User: The target is a YhcH/YjgK/YiaL family protein from Helicobacter: MAILGKLNTLEHLFRKTRELETLYSYLTNMLTSEHAWHQALRNQKEGSSKRPLEHGMHAMEIVYRPTQDGVLETHRAYVDFLLVVEGSELVLWNDITDLKVQDSYDASIDRQTYYAHSNPCAIPMHAGMLGIFMDYDAHTTRPMDSKLVRKVVAKVPKELIKLKL

The starting design is a 76-residue minibinder: DVPLELYANDEELAKYLLTLLRKSGLITEEQKKEALAAYEAARKEKGLGDDDDEMTAFRVDVKEASRARSIIKNHA

The predicted pose of the binder on its target:
Amino acid sequence: MAILGKLNTLEHLFRKTRELETLYSYLTNMLTSEHAWHQALRNQKEGSSKRPLEHGMHAMEIVYRPTQDGVLETHRAYVDFLLVVEGSELVLWNDITDLKVQDSYDASIDRQTYYAHSNPCAIPMHAGMLGIFMDYDAHTTRPMDSKLVRKVVAKVPKELIKLKL
Amino acid sequence: DVPLELYANDEELAKYLLTLLRKSGLITEEQKKEALAAYEAARKEKGLGDDDDEMTAFRVDVKEASRARSIIKNHA
């Protein structure tokens, strides 16, 4: 089951380990308008930028114009922490047990893809909202009413996932 | 085929984006190799190393430009 909520409300999930507290600080800085990292994303052209983080984590910092649905995907080595910084998009979600595999797992890109489901769960994600997707949480995005989305996908080694519920 | 401009701030990201296009049938392995080589050459010409986070543009001709653009701009 995916975890969804506002980053500020979900702070408690990050308190169990120093690694996760460091991740929370990074995500908070991405929402802080005066922070250099936020400003870099605000000034970024459409595309992706990779930012190394501590403890084997990294982040994909993404600016794009939504035009069509993505492809449902899962990852095995990393857990996705998706934070919307500006704009809105729908996240489409399905448990992988309800899906037909499209491309089998490819370790070189840490990715498996699935054919679209006729009835996905669709959840609006707005600025300041966080989604956490485990290896059974197939996820992608669908356009909403925003012409531009700025977001972060932090890639967290699964070994670091010790969330405090 | 239509030229697609991509941006990446390191070689591993550039390779990752090209691999997504290759696996989707939108470019050939040869096109992937040529585009990655062009990316590396562009960074070398600017004196950029692995520690430099400057975005560098590179190009590849793709089939189905709308789908290709979606893949490289909204990957997760």

How does it sit?

Model: Every structure and binding outcome here is predicted, not measured. The binder's N9 and L13 meet the target strand carrying S48, S49 and K50. Further along the first helix, Y16 rests against target M60 and I109, and K23 forms a salt bridge with target D106. Near the binder's C-terminus, K73 pairs with target E46, while residues 74 to 76 reach target Y64, M60 and V153.

User: Does L to H at position 13 weaken binding?

Model: No, it is predicted to strengthen it. The leucine lies against target S48, S49, K50 and M60. Histidine keeps the last three contacts and hydrogen-bonds to S48, which probably suits this partly polar patch. Binder D10 also gains a salt bridge with K50. This variant becomes the working design.

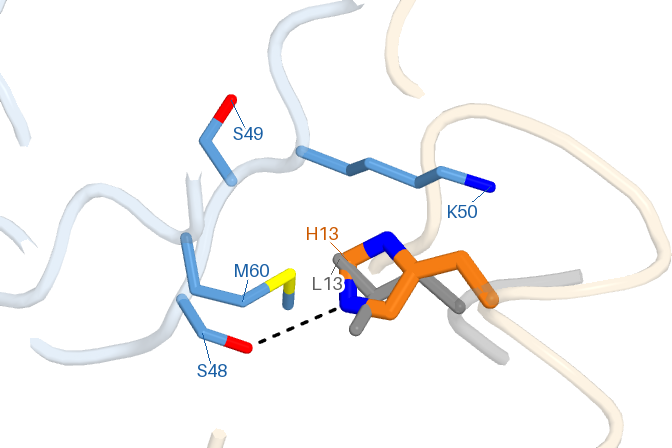
L to H at position 13 beside target S48, S49, K50 and M60, with the old side chain gray, the new one orange and target residues blue. The close-ups each come from a single predicted structure, whose polar contacts are dashed; some don't hold up in repeat predictions, and the text doesn't count them.

User: Does Y to N at position 7 undermine what the working design does well?

Model: Yes, severely, in the prediction. On the binder's first strand, tyrosine leans on target K45 and hydrogen-bonds to it. The shorter asparagine only grazes target S48, so here it seems to give up a contact without replacing it. Y7 stays.

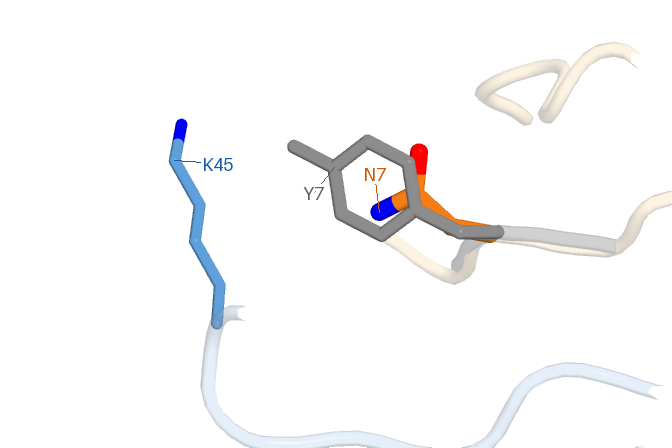
Y to N at position 7, with target K45.

User: Do L to I at position 20, K to M at 23, D to A at 53 and A to H at 76 make a better binder?

Model: No, a far worse one computationally, with no reliable placement on the target. Previously L20 touches target R111, K23 pairs with D106, D53 brushes P52, and A76 fits against M60 and V153. Losing the charge pair or crowding the tail could matter, but the substitutions cannot be separated. None is kept.

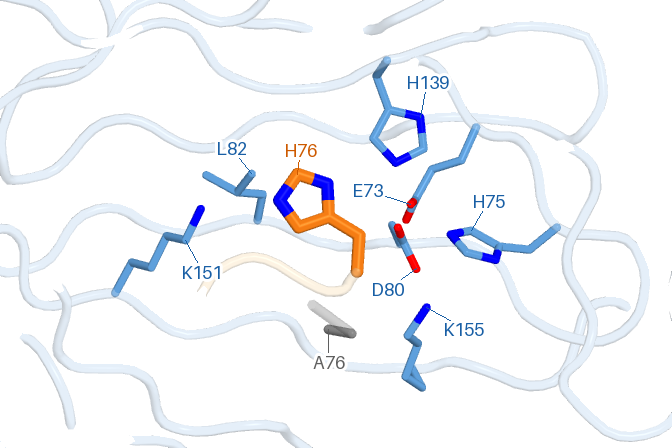
A to H at position 76, with target E73, H75, D80, L82, H139, K151 and K155.

User: Can E to I at position 12, I to L at 72, K to S at 73 and A to L at 76 be regarded as beneficial?

Model: No, they are predicted to be highly detrimental, leaving the bound arrangement uncertain. They remove the charges pairing binder E12 with target K50 and binder K73 with target E46, and enlarge the terminal alanine. I72 has little contact to lose. The whole set is dropped.

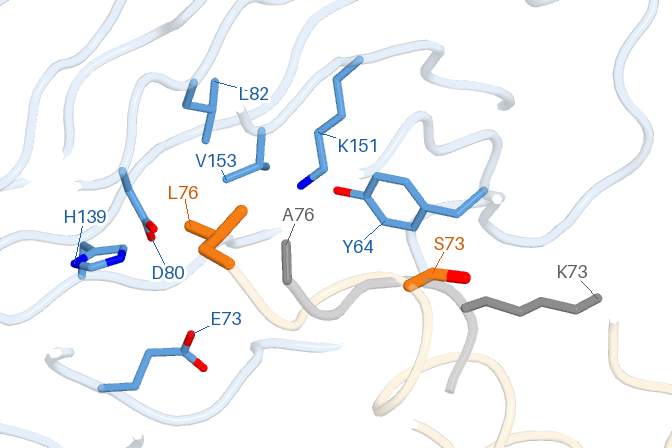
A to L at position 76 and K to S at 73, with target Y64, E73, D80, L82, H139, K151 and V153.

User: Rate E to D at position 12.

Model: Very harmful, most likely: no convincing complex is predicted. Aspartate keeps the charge that E12 offers target K50 but is one carbon shorter, so reach may matter to this salt bridge. E12 stays.

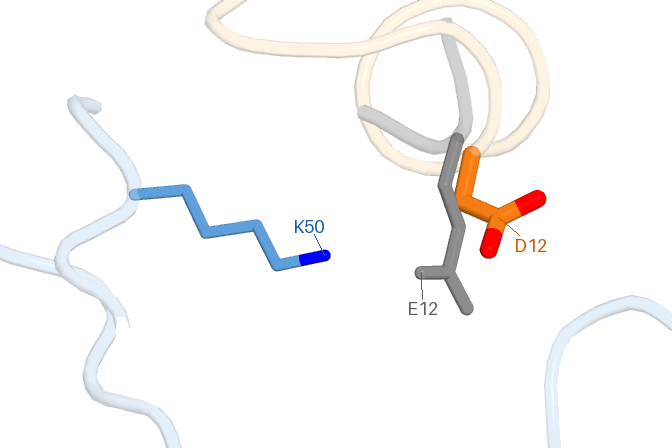
E to D at position 12, with target K50.

User: Is the variant with H to Q at position 75 worse at binding?

Model: Yes, far worse by prediction, and it finds no dependable position on the target. This tail histidine only skims target M60, I62, E73 and R111, so its contacts do not explain a loss this large. It is retained.

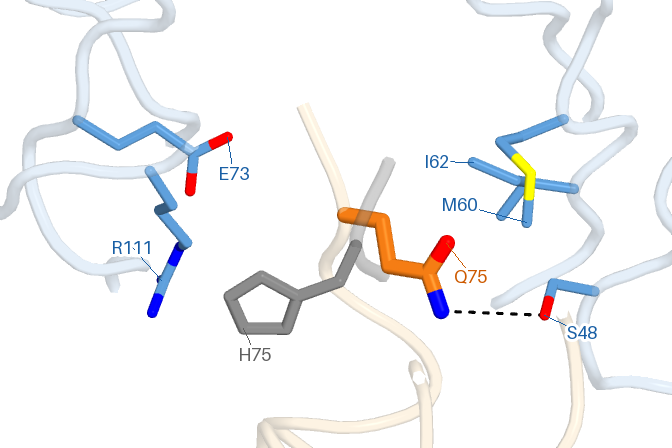
H to Q at position 75, with target S48, M60, I62, E73 and R111.

User: Does E to Q at position 12 weaken binding?

Model: Yes, the prediction is much weaker, again without a trustworthy complex. Glutamine has glutamate's length but no charge for target K50. Together with the aspartate result, this suggests that the working design needs both charge and reach, so E12 remains.

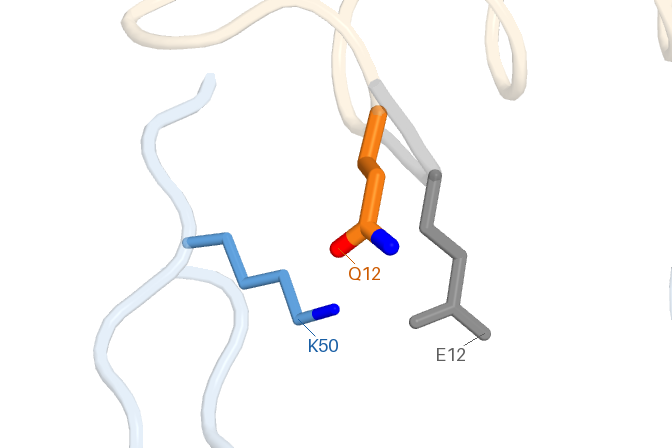
E to Q at position 12, with target K50.

User: Does K to Y at position 73 undermine the working design's hold?

Model: No, it builds on it in the model. Lysine, on the third helix, forms a salt bridge with target E46. Tyrosine spreads across target E46, G47, I62 and Y64, and its backbone hydrogen-bonds to K151. That broad aromatic contact plausibly outweighs the charge pair. The binder also shifts, bringing its L20 against target I109 and costing its N9 a hydrogen bond to S49. Y73 is carried forward.

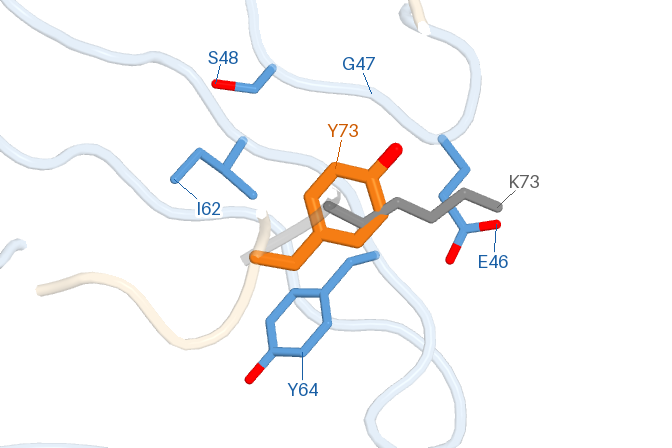
K to Y at position 73, with target E46, G47, S48, I62 and Y64.

User: With Y73 in place, does Y to N at position 7 make a better binder?

Model: Yes, this time it is predicted to. Tyrosine now merely rests on target K45. Asparagine keeps that contact, hydrogen-bonds to the backbone of target E46, and pairs backbone to backbone with S48. Binder N9 regains its bond to S49. The shifted binder apparently puts these partners within reach, which would explain the reversal. N7 is adopted.

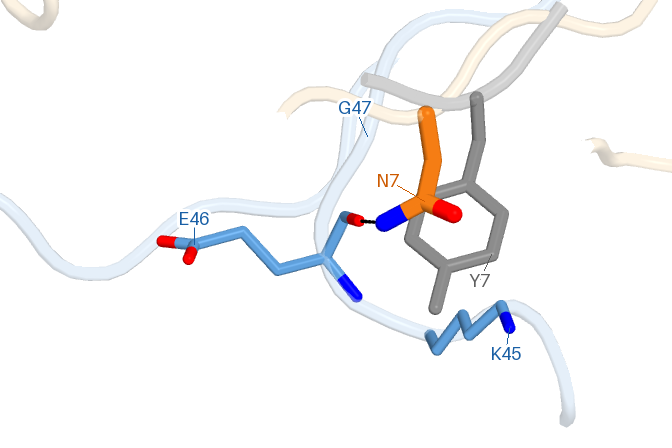
Y to N at position 7, with target K45, E46 and G47.

User: Can R to Q at position 69 be regarded as beneficial?

Model: No, it looks inconsequential in the prediction. This third-helix arginine has a salt bridge with target E46 and a hydrogen bond to the R65 backbone, whereas glutamine hardly reaches E46 and T67. Those bonds seem dispensable, perhaps because water competes for them. With nothing gained, R69 stays.

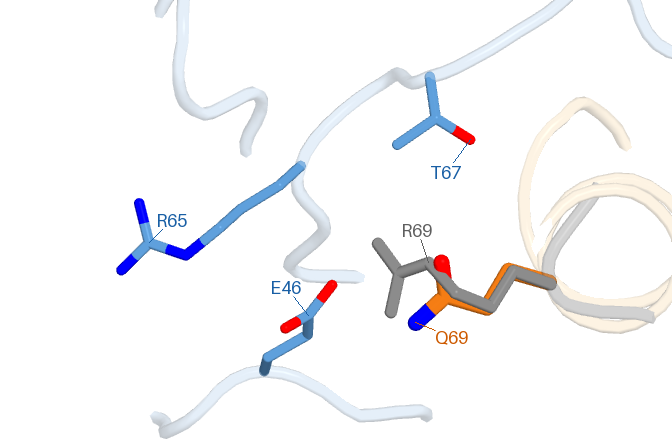
R to Q at position 69, with target E46, R65 and T67.

User: Rate H to F at position 13, Y to F at 16, L to W at 36 and M to P at 55.

Model: Very harmful, by prediction. F13 cannot make histidine's hydrogen bond to target S48, and P55 loses methionine's contacts with Q44, G47 and S49. F16 still meets I109, and position 36 has no lasting contact either way. Binder N7 and N9 also lose hydrogen bonds, suggesting a loosened hold on the target strand, though no one substitution can be blamed. All are discarded.

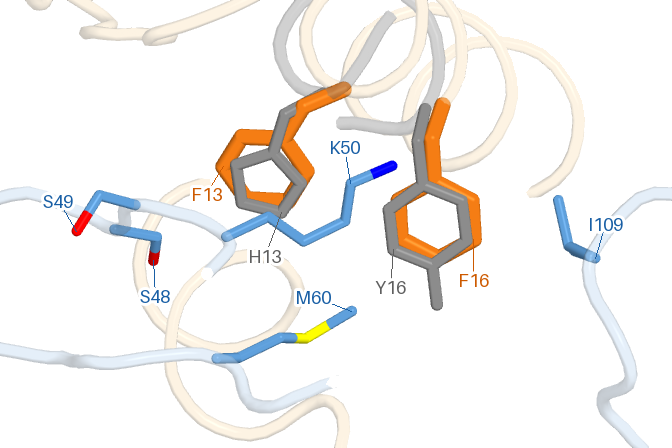
H to F at position 13 and Y to F at 16, with target S48, S49, K50, M60 and I109.

User: Is the variant with K to I at position 23, I to L at 71, H to Y at 75 and A to D at 76 worse at binding?

Model: Yes, it is computed to be far worse. I23 loses the salt bridge with target D106, Y75 loses a hydrogen bond to target E73, and position 71 remains marginal. D76 gains backbone hydrogen bonds and a salt bridge with target K151, but binder N7 loses its backbone pairing with S48. A busier tail evidently does not rescue the combination, which is set aside.

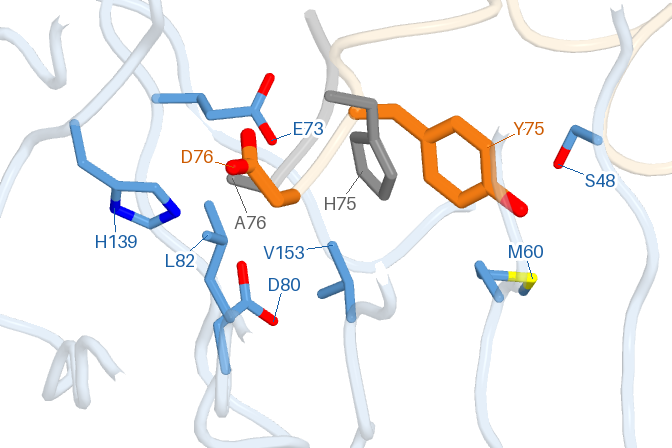
A to D at position 76 and H to Y at 75, with target S48, M60, E73, D80, L82, H139 and V153.

User: Do H to R at position 13, S to E at 24, S to R at 70 and Y to D at 73 weaken binding?

Model: Yes, the predicted loss is large. R13 still bonds to target S48 but leaves S49 and K50, and R70 adds a hydrogen bond to the D69 backbone. E24 puts negative charge near target D103, while D73 does so near E46 and gives up G47 and I62. Repulsion and lost packing may both contribute. None is carried forward.

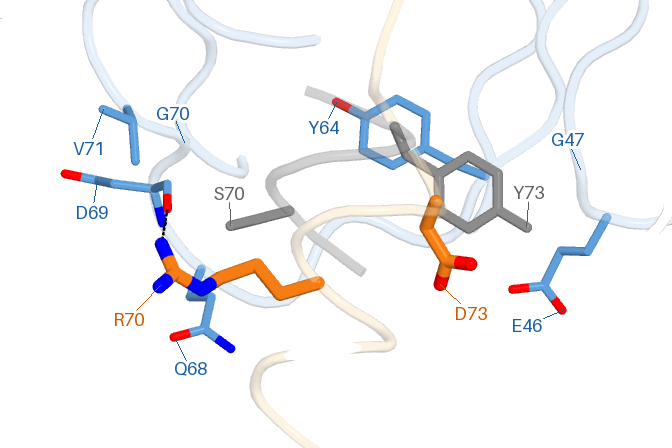
Y to D at position 73 and S to R at 70, with target E46, G47, Y64, Q68, D69, G70 and V71.

User: Does Y to F at position 16, alone, undermine the working design?

Model: Yes, it is predicted to. Phenylalanine keeps target I109 and adds M60, while the distant binder N74 loses its hold on target Q68 and G70. No hydrogen bond is seen for the tyrosine hydroxyl, so local contacts leave the cost unexplained. Y16 stays.

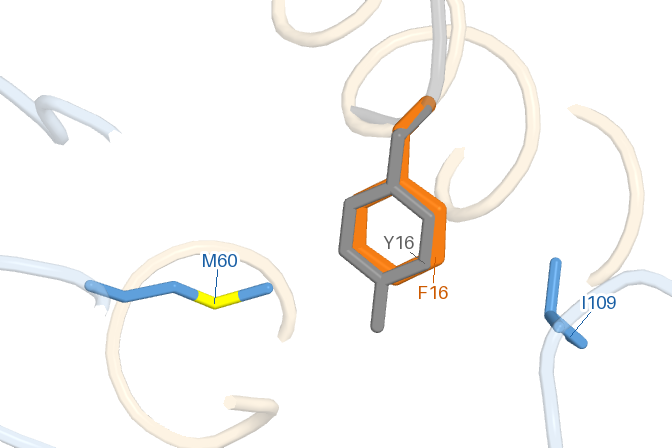
Y to F at position 16, with target M60 and I109.

User: Does N to W at position 7 make a better binder?

Model: No, a far worse one in the model. Tryptophan keeps the contact with target K45 and the backbone pairing with S48, but loses the hydrogen bond to the E46 backbone. As with tyrosine in this arrangement, a ring seems a poor substitute for the small amide. N7 is kept.

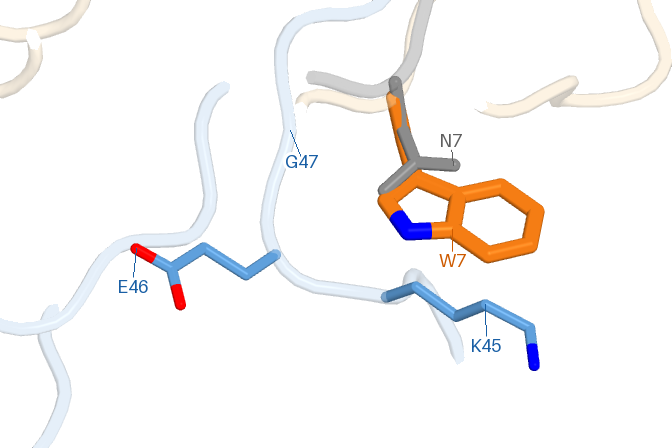
N to W at position 7, with target K45, E46 and G47.

User: Can L to I at position 6, A to V at 8, S to D at 66 and I to V at 71 be regarded as beneficial?

Model: Yes, together they are predicted to help. Positions 6, 8 and 71 have little or no target contact before or after. On the third helix, S66 only brushes target T67 and Q68, whereas D66 hydrogen-bonds to T67 and rests against Q68. Binder K23 also gains a hydrogen bond to target S108. D66 is a plausible contributor but is not tested alone. All four are kept.

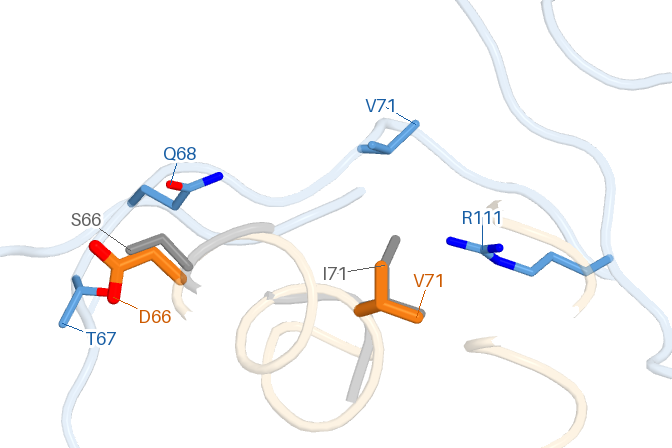
S to D at position 66 and I to V at 71, with target T67, Q68, V71 and R111.

User: Which design is best overall?

Model: That last variant, which carries I6, N7, V8, H13, D66, V71 and Y73. It is predicted to bind far better than the start, with a confidently modelled interface: DVPLEINVNDEEHAKYLLTLLRKSGLITEEQKKEALAAYEAARKEKGLGDDDDEMTAFRVDVKEADRARSVIYNHA

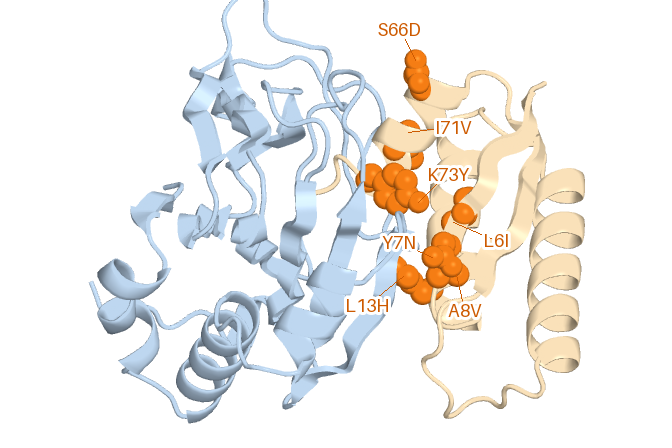
The whole final complex, with the target pale blue, the binder pale orange and side chains that differ from the start as orange spheres.

User: What does this target want from a binder?

Model: The predictions favor histidine at binder position 13, which both covers and hydrogen-bonds to the target strand around S48, and tyrosine at 73, lying across target G47, I62 and Y64. With that tyrosine present, they favor a small amide at 7 to bond to the target backbone.

They also favor keeping binder Y16, H75 and E12, although the E12 salt bridge is not among the final contacts. Binder K23 facing target D106, M55 against the strand, D66 at T67 and a small residue at 76 belong to the best interface, but their individual worth is untested. Position 69 tolerates glutamine.

The predictions argue against shortening or neutralizing E12, against aromatic rings at 7 once Y73 is in place and, more tentatively, against acidic side chains near target E46 or D103.